Side-chain swaps in a minibinder against an MmcQ/YjbR family protein

The target was an MmcQ/YjbR family DNA-binding protein from Acidobacteriota.

Target sequence: MDAERMRAMLLKLPHVAETEAWNTYVLFWAADKSIGGKLFAMMNPVNETNGVITYAAGPKRYAELLEREGVSPSVEFPRSQWVQVERWDVFRQAEWQSELEAAHAIITAKLPKRTRDVLAMPPGERKRVIEGRKAPLARREPKKS

Starting binder, 71 residues: MNEEDVTFDSIIEDYDELHKFIKEKGNPEAEKILKKHLISFLENIDPDKLPKDYKEFLELRKKLIELVKKQ

Predicted starting complex, target first:
Amino acid sequence: MDAERMRAMLLKLPHVAETEAWNTYVLFWAADKSIGGKLFAMMNPVNETNGVITYAAGPKRYAELLEREGVSPSVEFPRSQWVQVERWDVFRQAEWQSELEAAHAIITAKLPKRTRDVLAMPPGERKRVIEGRKAPLARREPKKS
Amino acid sequence: MNEEDVTFDSIIEDYDELHKFIKEKGNPEAEKILKKHLISFLENIDPDKLPKDYKEFLELRKKLIELVKKQ
């Protein structure tokens, strides 16, 4: 496992969006943030001082995960029951898949009803809603010649 | 009346620009404060409240510029 393979794995999960912040963070959302999506994982490939990835462990597994060597409370999200993982070799590939699927599922379950209603729309309508939220009224393109 | 062009991306760009300014001035206290606000924004994002989030960012920017000026 490495950062590029993890990115590819996360983007295959349902309704995942990717953004950047702070010129270093790579952020993964359960649903697009424009429709109320929520963060479930974050990487800092440029500076791995706080681990190779941090993700939502959730209340059921948080204490158990912290018993694993190389797993510690997230420095970035210390009050949200997120963990950070020191190295890519802490988990096998199947374990990485299971952990990030669980993180995605935990955060997806917390999505507001309004967000879930958009996700249930047909793909074309959903895409139009998301694009409309990215272009607020003040940024609406004028008619082109 | 809401003519301001506020999006998630525009707020993130402004956070990044302020971070660059603070880093060039070398103020670790201001950088730590800015990071905490960025993380809080990311944890609590609500697309209907982006104009309010931006207003709060502008107040934060004013305070951090003042903090940097005192060094």

All structures and effects on binding here were computed rather than measured, and reflect how a structure prediction model judged each interface.

The first design made the swap L34I in the binder's second helix and ranked worse than the starting binder. Both leucine and isoleucine lay against target W22, but binder K35 lost its hydrogen bond to target Y25, and binder L42 lost contact with target W29. Isoleucine branches next to the backbone, which may have shifted how the helix sat on the target. The starting binder remained the running best.

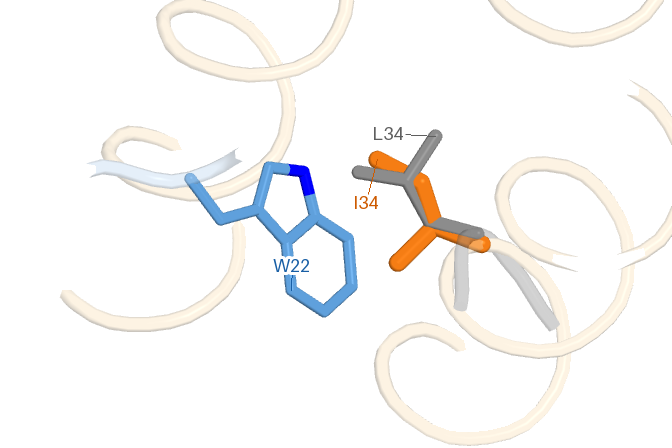
L34I beside target W22, with the old side chain in gray, the new one in orange and the target residue in blue. Dashes in these pictures mark polar contacts in a single prediction; only those that persist from model to model count as bonds in the text.

With L34K and L42V together, computed binding went down sharply. Binder L34 had rested on target W22, and binder L42 on target L27 and W29. The model could not place the variant reliably, so there were no new contacts to read. A charge beside the tryptophan and a shorter side chain at 42 could each have weakened the nonpolar packing, but their effects could not be separated. Neither swap was kept.

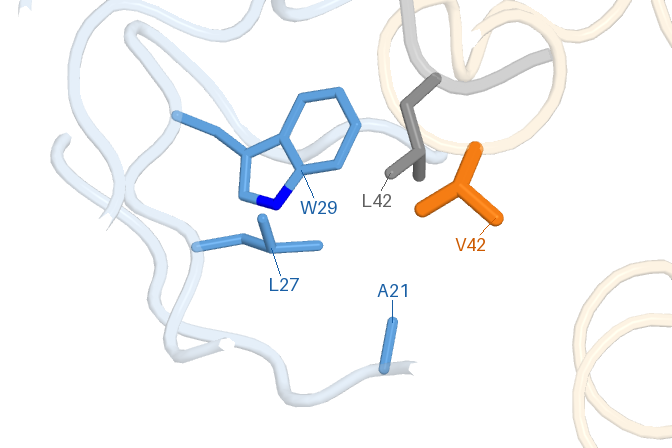
L42V laid onto the earlier design's pose, with target A21, L27 and W29.

I39F, also in the second helix, ranked better. The isoleucine had reached only target F77, whereas the phenylalanine also met target Y25, M42 and E76. Binder K35 gave up its hydrogen bond to target Y25 and its salt bridge to target E76, and binder F8 lost contact with target T19. The larger ring probably filled this partly aromatic patch well enough to outweigh those losses. This design became the running best.

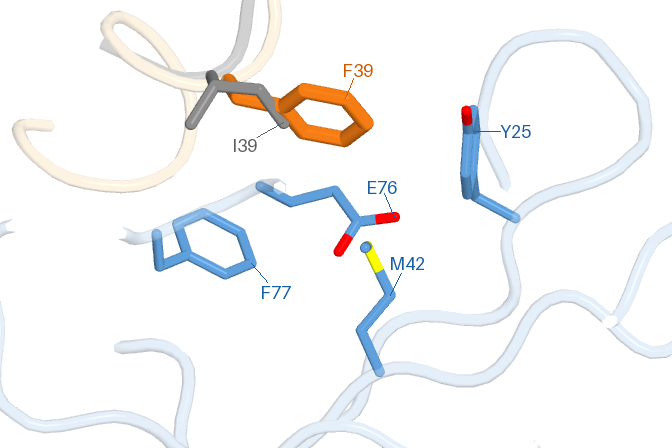
I39F with target Y25, M42, E76 and F77.

K69E, in the third helix, left computed binding about the same. Neither side chain had a lasting contact with the target, which probably explains why reversing the charge mattered so little. Binder F8 regained its contact with target T19, to no evident benefit, and K69 stayed.

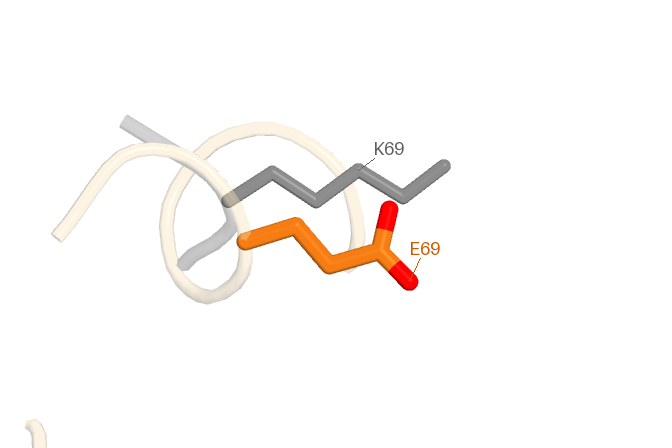
K69E, with no target residue near enough to be drawn.

A design combining T7W and L42Y was less likely to bind, by the model. In the loop before the first helix, binder T7 had touched target P136, and tryptophan added target R133. Tyrosine at 42 kept the leucine's contacts with target L27 and W29. Elsewhere, binder D9 gained a salt bridge to target K33 and binder K35 settled against target Y25, while binder D16 lost its hydrogen bond to the backbone of target W22 and binder P47 parted from target S34. One or both bulky side chains may have displaced the binder, and both were dropped.

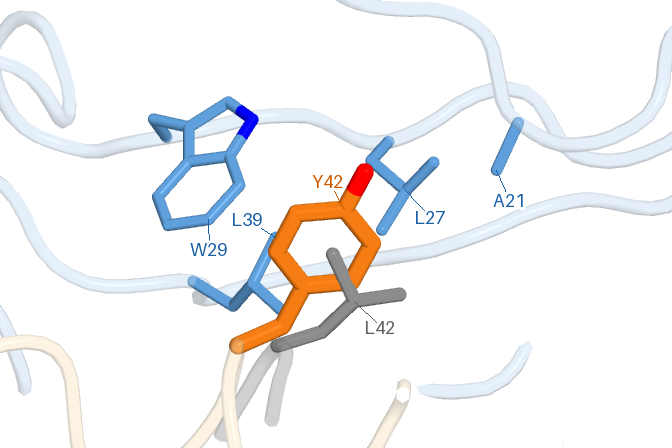
L42Y with target A21, L27, W29 and L39.

D16I with F39W ranked far worse. Binder D16, in the first helix, had lain against target W22 and hydrogen-bonded to its backbone, while binder F39 had occupied the patch around target F77. No dependable bound arrangement emerged for the variant. An isoleucine side chain cannot form a hydrogen bond, and tryptophan may be too large for the space that suited phenylalanine, so either swap could have been responsible. The running best was unchanged.

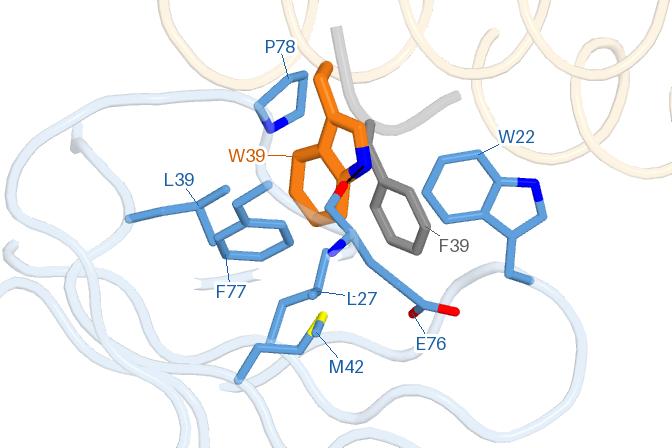
F39W among target residues including W22, M42, E76 and F77.

E4N, near the binder's N terminus, ranked about level with the running best. The glutamate had touched target A138 and formed backbone-to-backbone hydrogen bonds with target L137 and A138. Asparagine kept only the packing against A138, which suggests that those hydrogen bonds contributed little. E4 was retained.

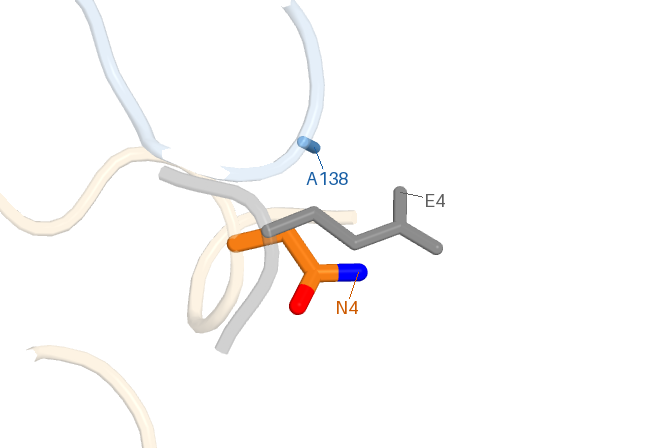
E4N next to target A138.

Computed binding went up with P51W, in the third helix. Neither proline nor tryptophan held a consistent contact with the target, so direct packing did not explain the gain. The changes appeared in the second helix, where binder E31 came against target W22 and binder K35 recovered its hydrogen bond to target Y25. Replacing the proline may have altered the binder's own shape or packing. The swap joined I39F in the running best.

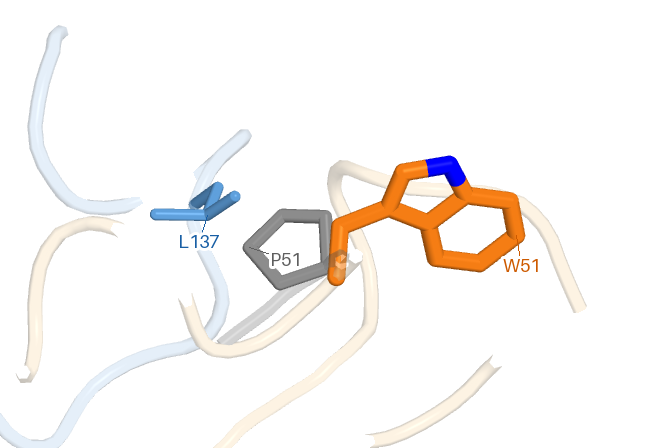
P51W with target L137.

Pairing L38Y with F39N made the design far less likely to bind, by the model. Binder L38 had pressed against target W22, and binder F39 against target Y25, M42, E76 and F77. The variant's position on the target was too uncertain to assign contacts. A small polar asparagine would give up much of the ring's nonpolar surface, and tyrosine might crowd the target tryptophan, though neither was tested alone. Both were discarded.

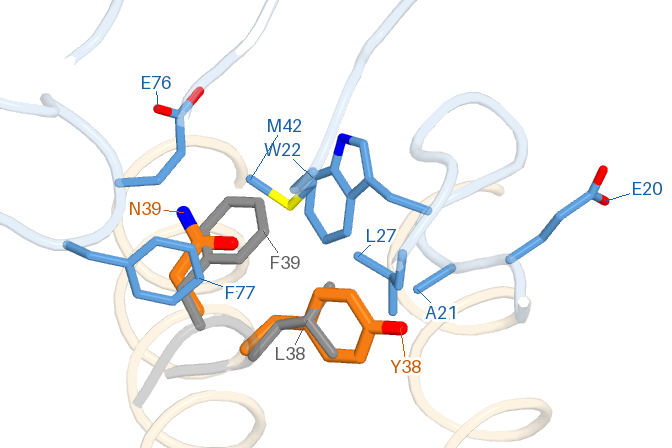
F39N and L38Y laid onto the earlier design's pose, with target residues including W22, M42, E76 and F77.

L34V together with D48Q ranked worse. Valine at 34 still met target W22, as leucine had. In the loop after the second helix, binder D48 had formed a salt bridge with target R133, whereas the neutral glutamine only grazed target R114. Binder P47 also lost contact with target S34. Removing a negative charge near these arginines was a plausible cost, but valine branches at the same place as the isoleucine that had already done worse at 34. Neither swap was carried forward.

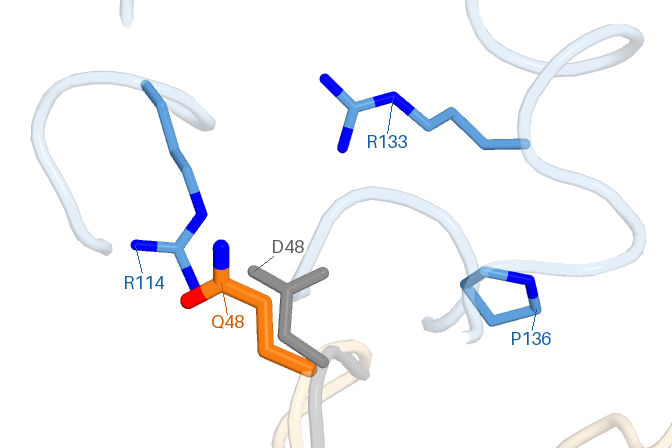
D48Q with target R114, R133 and P136.

E29K made no appreciable difference to computed binding. Although position 29 lies in the binder's second helix, neither glutamate nor lysine there engaged the target in any sustained way. As at position 69, a charge reversal outside the contact surface seemed to be tolerated, and the swap was not adopted.

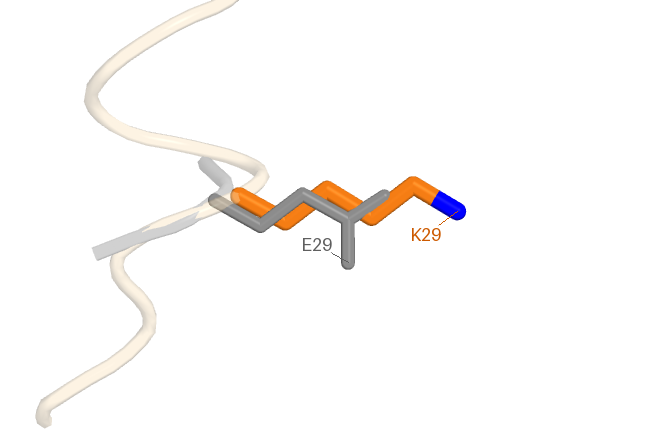
E29K, with no target residue within drawing distance.

The L42I design was about as likely to bind as the running best, by the model. Isoleucine covered target L27 and W29 as leucine had, so this site appeared to accept another branched nonpolar side chain of the same size, unlike binder position 34. The salt bridge from binder D48 to target R133 disappeared without a clear penalty, a reason not to blame the L34V and D48Q result on that bridge alone. Leucine stayed at 42.

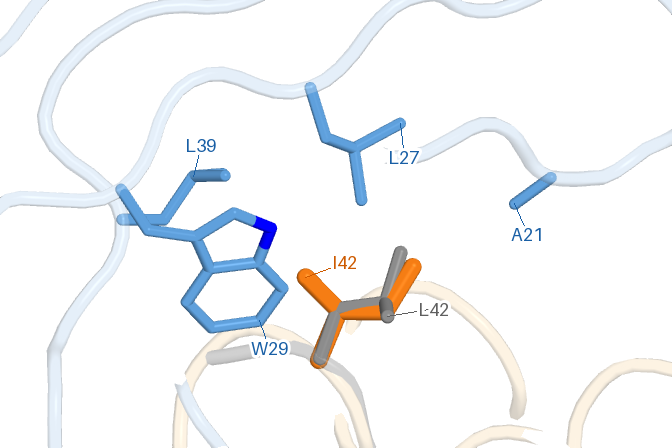
L42I with target A21, L27, W29 and L39.

Made together, D16N and I45F were expected to enhance affinity. Asparagine at 16 preserved both the aspartate's packing against target W22 and its hydrogen bond to that residue's backbone. Phenylalanine at 45, just past the second helix, lay against target W29 and K33, as isoleucine had. Binder K35 lost its hydrogen bond to target Y25, so the contacts alone did not account for the gain. The ring may have covered its partners more fully, or a neutral amide may have been easier to bury than a carboxylate. Both swaps entered the running best, and neither could be credited separately.

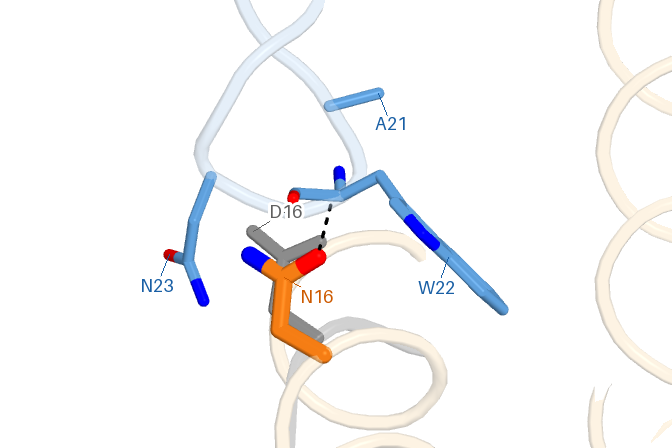
D16N with target A21, W22 and N23.

H19A, in the first helix, left the ranking essentially where it was. Alanine still touched target W22 despite being much smaller than histidine, which suggests that the imidazole ring added little there. The running best kept H19.

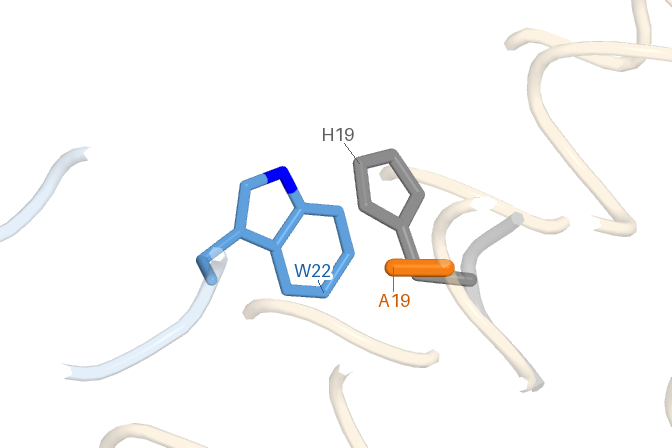
H19A beside target W22.

With L42M, computed binding went down by a large margin. In the running best, binder L42 now rested on target L27 alone, and methionine did the same, while binder D9 gained a salt bridge to target K33. These contacts did not explain so large a fall. Since isoleucine had been tolerated, albeit before D16N and I45F, the site may need a compact, branched side chain of leucine's size, which the longer and more flexible methionine would imitate poorly. The swap was rejected.

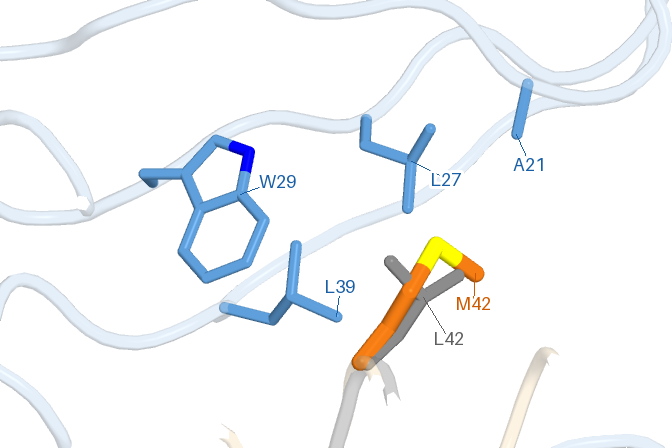
L42M with target A21, L27, W29 and L39.

A design carrying H19G and K55R ranked about the same as the running best. Glycine at 19 only brushed target W22, where histidine had made fuller contact, and position 55 in the third helix had no regular partner on the target as either lysine or arginine. This agreed with H19A in suggesting that the side chain at 19 was dispensable. Neither swap was taken up.

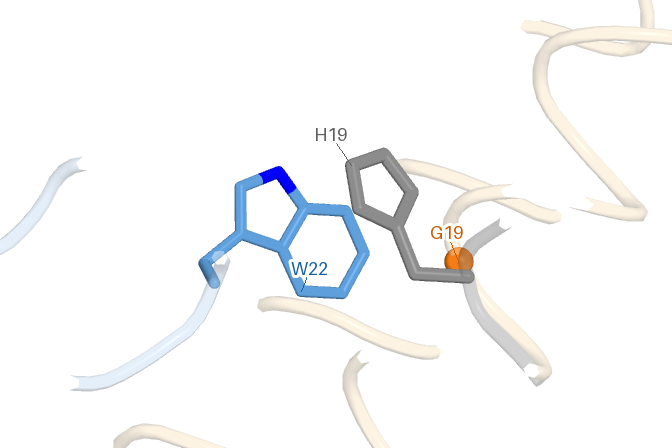
H19G beside target W22.

F8L, in the first helix, was expected to reduce affinity. Phenylalanine had spanned target T19, W29 and K33, while leucine reached W29 and K33 but fell short of T19. The T19 contact had come and gone earlier without tracking the ranking, so the cost more likely came from losing the broad aromatic surface as a whole. F8 was kept.

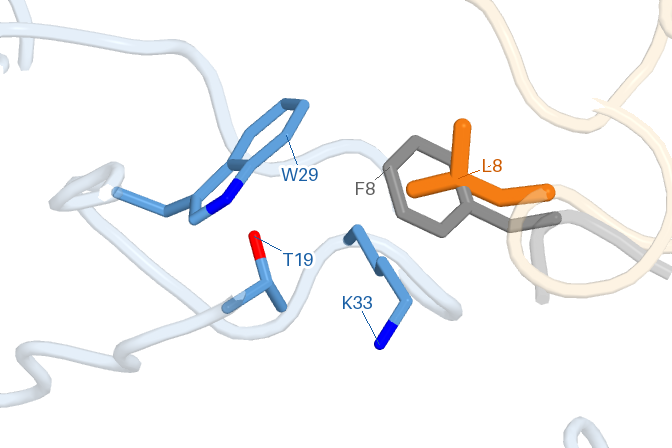
F8L with target T19, W29 and K33.

E31L, in the second helix, ranked worse. Glutamate had lain against target W22, but leucine made only glancing contact, and binder F8 drew away from target T19. Glutamate may have been able to rest its methylene groups on the ring while keeping its charge in water, which leucine cannot do. A more hydrophobic side chain was no advantage here, and E31 stayed.

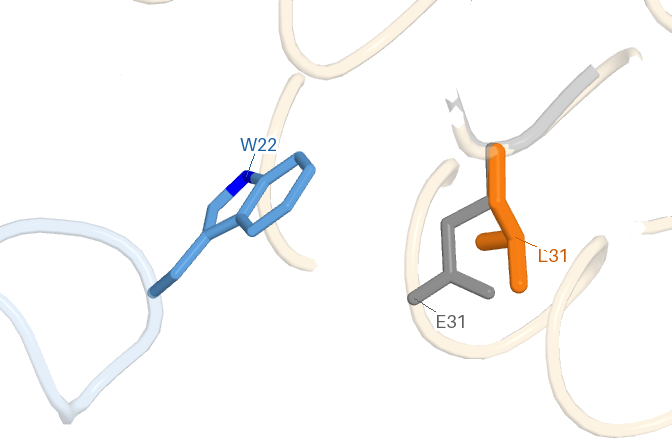
E31L beside target W22.

The best design overall carried D16N, I39F, I45F and P51W. It ranked far better than the starting binder, and its interface was predicted with confidence.

Final binder: MNEEDVTFDSIIEDYNELHKFIKEKGNPEAEKILKKHLFSFLENFDPDKLWKDYKEFLELRKKLIELVKKQ

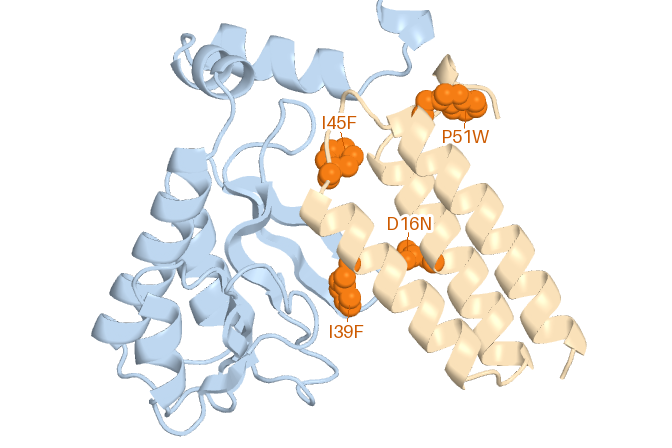
The whole final complex, with the target in pale blue, the binder in pale orange and the side chains changed by D16N, I39F, I45F and P51W as orange spheres.

Against this target, the predictions favored a binder that surrounded target W22 and covered the nonpolar surfaces around target F77 and W29. The clearest preferences were phenylalanine at binder position 39, against target Y25, M42, E76 and F77, and phenylalanine at binder position 8, against target T19, W29 and K33. Binder position 42, over target L27, did best with leucine or isoleucine. Around target W22, binder L34 and E31 each outranked a single replacement, while binder L38 was changed only in a pair and position 19 tolerated small residues.

The predictions also favored binder N16, hydrogen-bonded to the backbone of target W22, together with binder F45 on target W29 and K33, as well as binder W51, whose effect seemed indirect. At the polar contacts, the best design kept binder D46 and D48 against target R114, D48 also against target R133, and binder E43 hydrogen-bonded to target S80, although no single swap tested these.

The model disfavored isoleucine at binder position 34, methionine at 42, and leucine at 8 or 31. Paired swaps gave less certain warnings against lysine or valine at 34, valine or tyrosine at 42, tryptophan or asparagine at 39, tyrosine at 38, isoleucine at 16, tryptophan at 7 and glutamine at 48. Reversing charges away from the interface brought no predicted gain, whereas within it even nonpolar side chains of similar size were often not interchangeable.